# Fitting a minibinder to the surface of AlkB

An exposed β-strand poses an awkward chemical problem. Its backbone offers hydrogen bonds, but a partner must form them while accommodating the greasy and charged side chains nearby, all in competition with water. A 66-residue minibinder faced this problem on the bacterial alpha-ketoglutarate-dependent dioxygenase AlkB. All structures and binding effects described here were computed rather than measured.

Target sequence: MIHCCPQPHPIRYRGFVSGLPRLPLDSGTVELLPRDGSALLVPGFLAPDDADDLLDRCGASIPWESTSLVMFGREVAEPRLSAWIADIGVVYGYSGRDRRVHPWSPDLDRVRRLCEARTGSSFNGVLANLYRDGRDHMGWHADDESCLGVDPVIASVSLGAERRFDLRHRQTGETVSCLLPHGSLLVMSGRSQIAWKHRLPRSARLDNARLNLTFRLIRSPR

Starting binder: MVDEILDRIRRGRPEPRGEIPLNLELSDEELDRLADRAAAFPGFRVVIRQDGDKLVIRFRYWRRRR

Folding the sequences together gives this model.
């Protein structure tokens, strides 16, 4: 009997590892949604060393910004840092404010191409999010802005701390929860943004950062 | 409760994946504990579906003798 698997490092990418023999190629990939769209999780999308290197380089090089939203008449800082990287002239914004457009780095362009190859889709922008520790989070939302078009394909790459990710059906309230591993890809497609909301809740136990790259295709109304 | 759920998943089963239906509702804290404790076992992952008091734990192992 052959056991392969030198890894895993509980600290770096909990929840997966290891070794061989492994499940068939698709058995590591799992569909999270029971209906009304697709949220396909690919746990080993990036090799562990590649994911480590990307976390370090992107963490240092992305021009992280603090953004705010208005709640009850007050401006409140969002509980995370972010940056918008996109093709020239591709504008993205929410809460009434357009984001500054930053150019693609070689690393981000490479990850974009990997996501395009895996999904068969094109992406012209990526929203990078940095959750500095477990207090940073993202509330219930969908990626359903009109500029994304109908039934958008969203490719989300996770690096660093493994965080719980929740999906909730807008009509029935059914929820799906799992951890998003370091180096994983989550592809949301079909009716996923119309029928479901998602969030990254607070975690009192985490003190390590999570860096997320969420690729999307911004469609001009014209 | 979380330990009991994980014990049921691990007890005597040879399948690399499966589902366990339960009639209970987990709080956010219990979801965190379940996910974290599952993640502590190398090559083990759960996906937790909850609809009211219907809970389904989908699990998989990926480093068993394959």
């Amino acid at each position: 009997m052959i056991h392969c698997c030198p890894q895993p490092h509980p600290i770096r990418y909990r929840g997966f590892v290891s070794g061989l023999p492994r499940l068939p190629l698709d058995s590591g990939t799992v569909e999270l949604l029971p209906r009304d769209g697709s949220a396909l999780l690919v746990p080993g999308f990036l090799a562990p060393d590649d994911a480590d290197d990307l976390l370090d380089r992107c963490g240092a090089s992305i021009p992280w910004e603090s953004t705010s939203l208005v709640m009850f008449g007050r401006e409140v800082a969002e509980p995370r840092l972010s940056a918008w990287i996109a093709d020239i002239g591709v504008v993205y914004g929410y809460s009434g404010r357009d984001r500054r457009v930053h150019p693609w780095s070689p690393d981000l362009d490479r990850v974009r191409r990997l996501c395009e190859a895996r999904t068969g889709s094109s992406f012209n922008g990526v929203l990078a999010n940095l959750y500095r520790d477990g207090r940073d989070h993202m509330g219930w939302h969908a990626d359903d802005e009109s500029c994304l078009g109908v039934d958008p394909v969203i490719a989300s790459v996770s690096l660093g701390a493994e965080r719980r990710f929740d999906l909730r059906h807008r009509q029935t309230g059914e929820t799906v929860s799992c951890l998003l591993p370091h180096g994983s890809l989550l592809v949301m497609s079909g009716r996923s943004q119309i029928a479901w909301k998602h969030r990254l809740p607070r975690s009192a136990r985490l003190d390590n950062a999570r860096l997320n790259l969420t690729f999307r295709l911004i469609r001009s109304p014209r | 409760m979380v330990d009991e759920i994980l014990d049921r998943i691990r007890r005597g089963r040879p399948e690399p994946r499966g589902e366990i239906p339960l009639n209970l509702e987990l709080s956010d804290e219990e979801l965190d504990r379940l996910a974290d404790r599952a993640a502590a076992f190398p090559g083990f992952r759960v996906v937790i579906r909850q609809d009211g008091d219907k809970l389904v734990i989908r699990f998989r192992y990926w480093r068993r003798r394959r």

In the starting model, the binder's second strand ran alongside the target, with I48 and Q50 hydrogen-bonded, backbone to backbone, to target S177 and T175. From the binder's second helix, D28 formed salt bridges with target R164 and R199, D32 with target R164, and D36 with target R205. Every substitution below was made in the binder and judged against the current lead, initially this starting design.

## Trial 1: R49->Q + Q50->N

Against the current lead, R49->Q + Q50->N was predicted to bind far worse. On the binder's second strand, R49 had rested against target P34 and formed a salt bridge with target E174, while Q50 bonded to the backbone of target T175. The variant could not be placed reliably on the target. Glutamine removes the charge at 49, and asparagine generally favors strands less than glutamine does, so either change could have contributed.

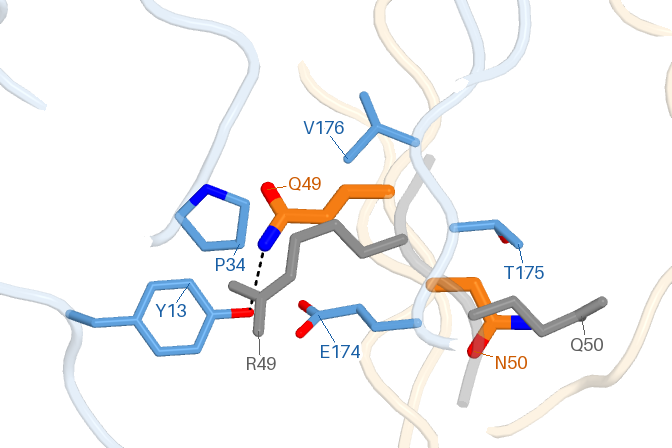
R49->Q + Q50->N near target P34, E174, T175 and V176, with old side chains gray, new ones orange and target residues blue. Dashes in these pictures mark polar contacts in a single prediction; the text goes by what most predictions agree on, which may be fewer bonds.

## Trial 2: V47->N + R66->K

The predicted affinity of V47->N + R66->K showed a steep decline from the current lead. Binder V47, on the second strand, had lain against target L32, whereas the terminal R66 had no lasting contact. No dependable binding mode remained. A polar amide beside a leucine is the likelier culprit, although the substitutions were not separated.

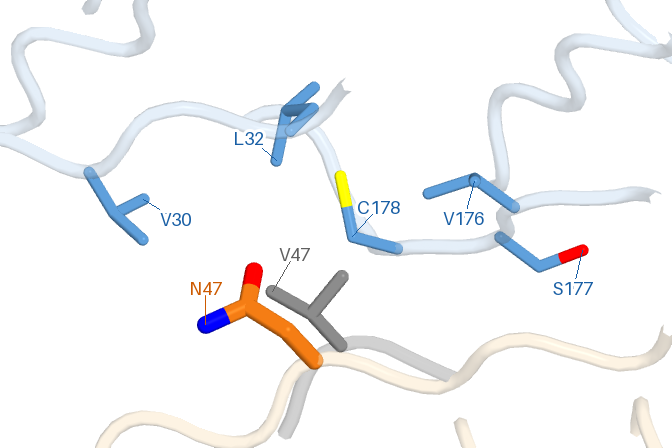
V47->N laid onto the earlier pose, near target V30, L32 and V176.

## Trial 3: V46->I

V46->I was probably indistinguishable from the current lead in modelled binding. Valine at this second-strand position only grazed target S177 and C178, and isoleucine did the same, though the binder settled differently. Both are β-branched and suit a strand, and the extra carbon apparently found little to bury. Valine stayed.

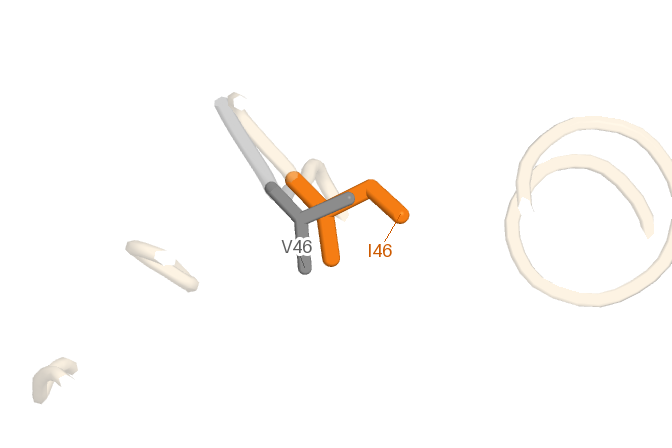
V46->I, with no target residue close enough to draw.

## Trial 4: P16->Y + R66->I

In silico, P16->Y + R66->I lowered affinity sharply. Neither binder loop residue had held a consistent contact, yet the variant's placement became uncertain. The contacts do not explain this. Losing proline might have altered the loop, but R66 had now changed in two unfavorable pairs and could not be dismissed.

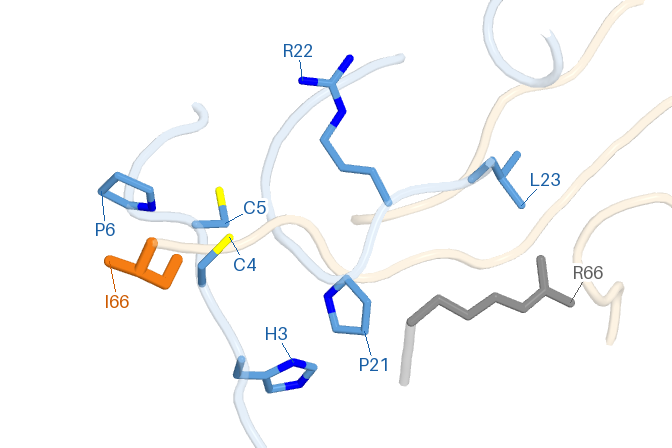
R66->I laid onto the earlier pose, near target P21, R22 and L23.

## Trial 5: D32->E + R65->H

As for D32->E + R65->H, the binder ended up with much weaker predicted binding. Its helical D32 had paired with target R164, while R65, in the tail, had no regular partner. The variant yielded no trustworthy complex. Glutamate keeps the charge but holds it one carbon farther out, and histidine is mostly neutral; the pair did not reveal which difference mattered.

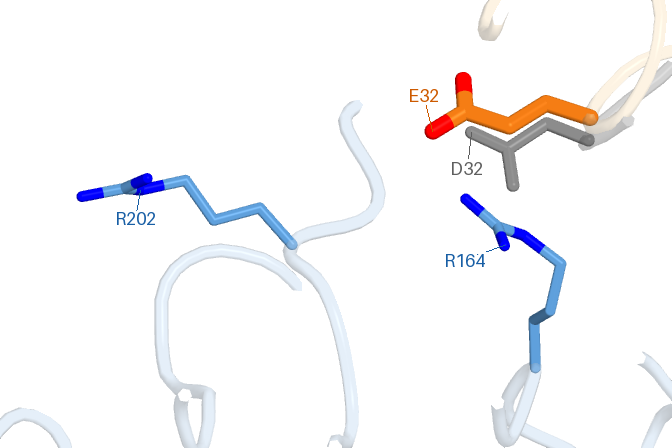
D32->E laid onto the earlier pose, beside target R164 and R202.

## Trial 6: Q50->F

Compared with the current lead, Q50->F was computed to be far worse. Binder Q50 had bonded to target T175 through its backbone, which phenylalanine could in principle also do, but the modelled complex became unreliable. Together with trial 1, this suggested that the strand pairing might depend on a side chain with glutamine's length, flexibility and polarity.

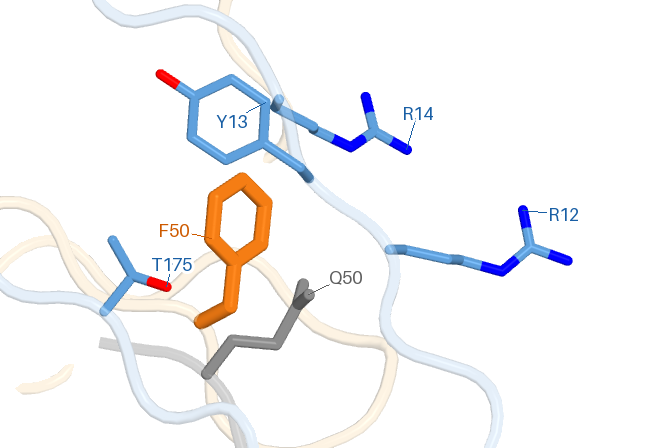
Q50->F near target R12, Y13, R14 and T175.

## Trial 7: R17->K

For R17->K, the affinity prediction fell well below the current lead. R17, on the binder's first strand, had shown no persistent target contact, so the loss of a credible binding mode had no direct explanation. Lysine preserves the charge, but lacks arginine's flat guanidinium group and its wider array of hydrogen-bond donors.

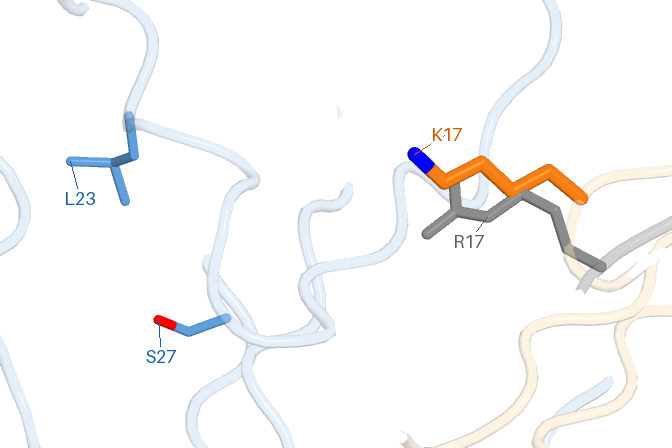
R17->K near target L23 and S27.

## Trial 8: P21->D + R60->L

P21->D + R60->L was probably tighter than the current lead, according to the calculation. On the binder's third strand, R60 had leaned on target G28; L60 instead met target V30. The binder repositioned, and its R49 gained contact with target V176. Position 21, on the first strand, had no stable contact before or after. Matching leucine to a nonpolar valine is a plausible source of the gain, though the aspartate may have acted indirectly. Both substitutions were carried forward.

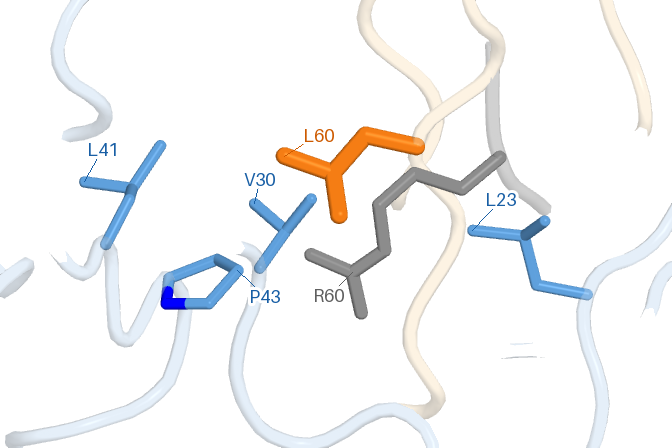
R60->L near target L23, V30, L41 and P43, with the old binder laid onto the new pose.

## Trial 9: A35->L

In silico, A35->L raised affinity for the target. Binder A35, on the second helix, had touched target L179 in the starting design but no longer did so consistently. Leucine reached target R164, C178 and L179, and as the binder adjusted, its L31 gained contact with target S177. The larger side chain probably filled space that alanine left open; even arginine offers a hydrocarbon stem to lie against. This variant became the current lead.

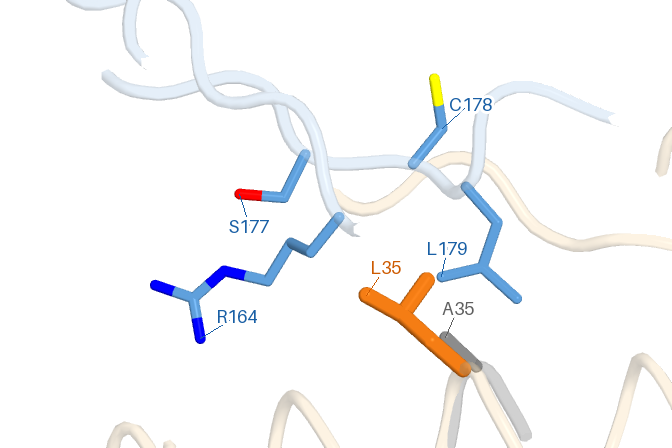
A35->L among target R164, S177, C178 and L179.

## Trial 10: L35->I + Q50->F

With L35->I + Q50->F, the binder ended up binding far worse in the prediction. Binder L35 had nestled against target R164, C178 and L179, and Q50 had paired with target T175, but the variant had no well-defined position. Because Q50->F had been very damaging alone, it could account for this result, leaving isoleucine at 35 unjudged.

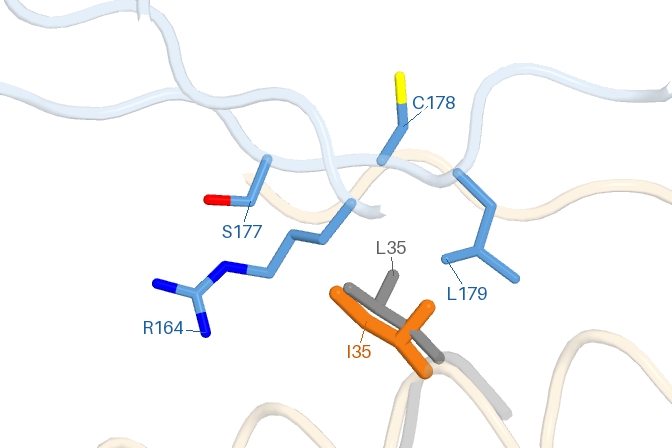
L35->I laid onto the earlier pose, among target R164, S177, C178 and L179.

## Trial 11: R10->H + R65->E

Set beside the current lead, R10->H + R65->E was predicted to be about equivalent. Position 10, on the binder's first helix, had no sustained contact with either side chain. Binder R65 had brushed target A47 and P48, and E65 lost that touch as the binder moved. Tolerance of a charge reversal suggested that the tail residue contributed little in this design. Neither substitution was kept.

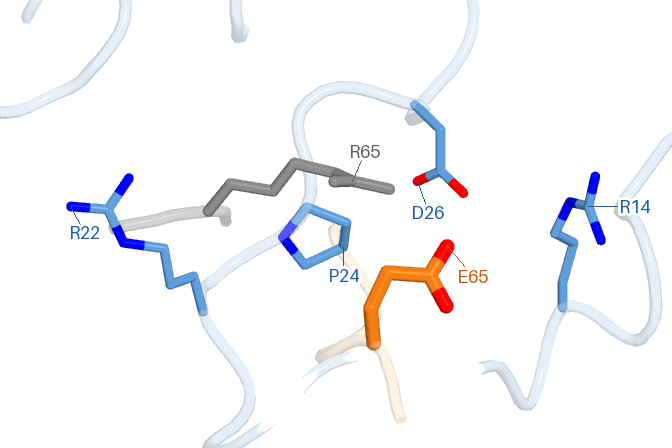
R65->E near target R14, R22, P24 and D26, with the old binder laid onto the new pose.

## Trial 12: L31->I + D32->E

The predicted affinity of L31->I + D32->E was an improvement over the current lead. On the binder's second helix, I31 kept leucine's contact with target R164 but lost the one with target S177. E32 gave up the salt bridge to target R164 and only skimmed that residue and target R202, S203 and A204. As the binder reseated, its D36 lost the salt bridge to target R205, its L60 lost a contact with target P43, and its D28 approached the like-charged target D166.

These mostly unfavorable-looking changes do not explain the gain. D32->E had also appeared in the much weaker variant of trial 5, so its effect depended on context, or its partners drove the outcomes. Both substitutions were carried forward.

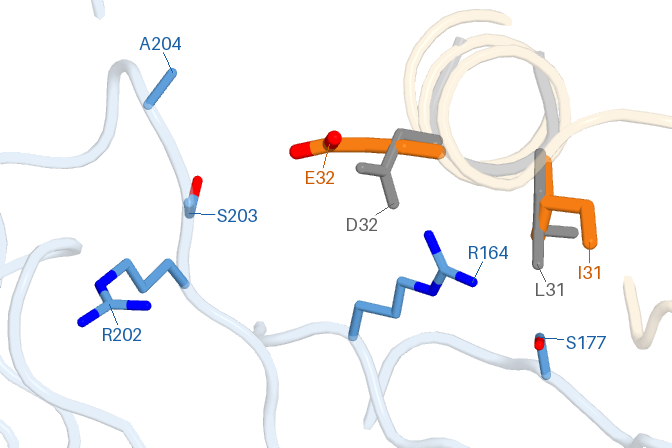
L31->I + D32->E near target R164, S177, R202, S203 and A204, with the old binder laid onto the new pose.

## Trial 13: P16->G

P16->G probably bound much like the current lead, by the model's estimate. The binder moved, but neither residue at this loop position engaged the target consistently. Proline's rigidity therefore seemed dispensable here, which pointed to tyrosine's bulk or R66->I as possible causes in trial 4. Proline was retained.

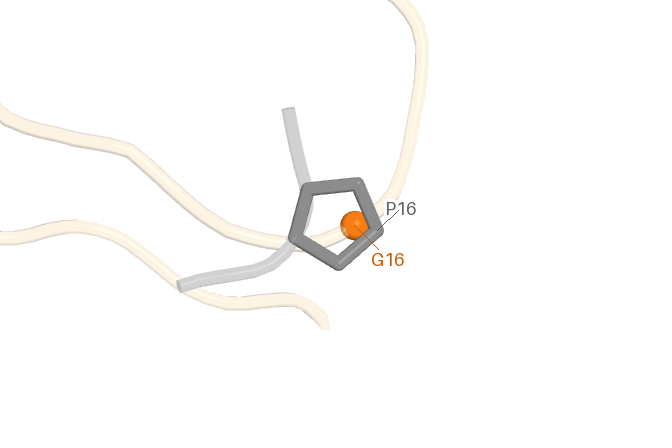
P16->G, with the old binder laid onto the new pose and no target residue close enough to draw.

## Trial 14: V56->R + F59->Y

In silico, V56->R + F59->Y left affinity essentially unaltered. Both positions lay on the binder's third strand, without lasting target contacts before or after. A change in seating restored the salt bridge between binder D36 and target R205, yet brought no net predicted benefit. The pair was not adopted.

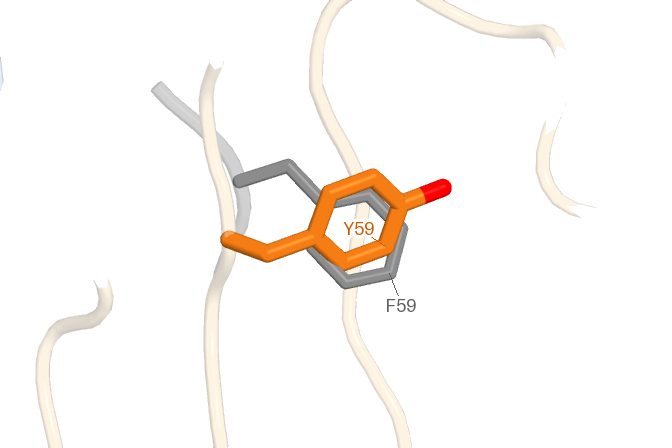
F59->Y, with no target residue close enough to draw.

## Trial 15: E32->R + R45->K

As for E32->R + R45->K, the binder ended up with far poorer predicted binding. Binder E32 had sat lightly against target R164 and residues 202 to 204, while binder R45, on the second strand, had lain against target L23 and formed a salt bridge with target E162. No convincing complex survived. Arginine at 32 could be repelled by target R164 and R202, and the shorter lysine at 45 might not serve both of its partners. Either or both could be responsible.

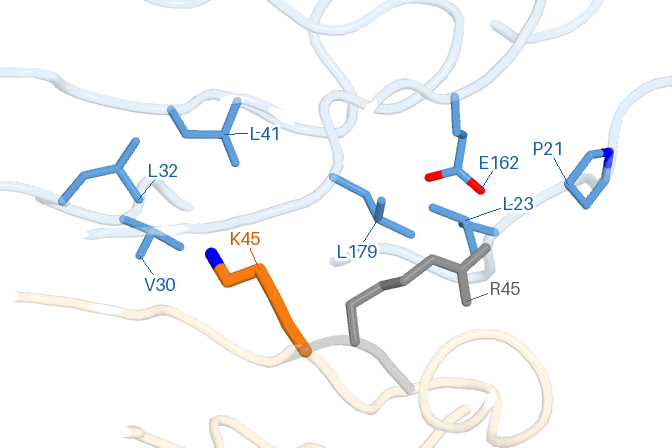
R45->K laid onto the earlier pose, near target L23, V30, L32, E162 and L179.

## What this target wants from a binder

The best design was that of trial 12, carrying P21->D + L31->I + D32->E + A35->L + R60->L. It was predicted to bind far better than the starting design, with a confidently modelled interface.

Final binder: MVDEILDRIRRGRPEPRGEIDLNLELSDEEIERLLDRAAAFPGFRVVIRQDGDKLVIRFLYWRRRR

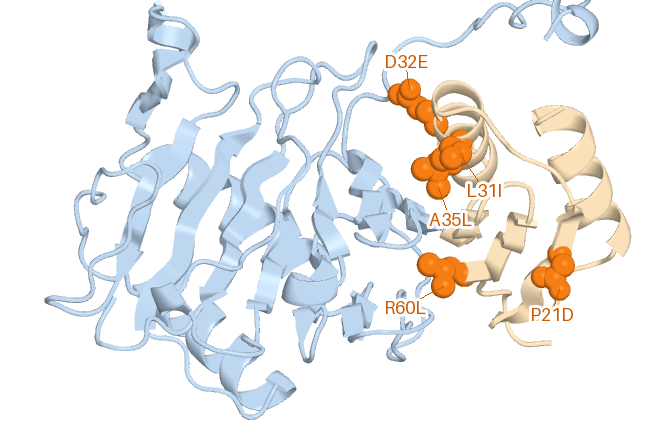
The final complex, with the target pale blue, the binder pale orange and side chains that differ from the start as orange spheres.

The predictions favor a binder strand that pairs I48 and Q50 with the backbone of target S177 and T175, flanked by nonpolar contacts. The clearest gain came from leucine at binder 35, against target R164, C178 and L179. Binder I31 against target R164, V47 against target L32 and L60 against target V30 fit the same pattern, though none was tested alone. Binder W62, never varied, lay against target P24 and P43.

Around these contacts, the favored design matched charges: binder D28 with target R164 and R199, binder R45 with target E162, and binder R49 with target E174. Binder R17 formed a salt bridge with target D26 and a hydrogen bond to the backbone of target T29 in the final model, a possible clue to why lysine had fared poorly. Binder 32 remained acidic but needed no salt bridge.

The predictions argue most directly against phenylalanine at binder 50 and lysine at 17. Paired substitutions also counsel caution about a polar residue at 47, a neutral one at 49, arginine at 32, lysine at 45 and changes at 66. The substitutions tried at 46, 10, 56 and 59, which made little or no target contact, offered no predicted gain.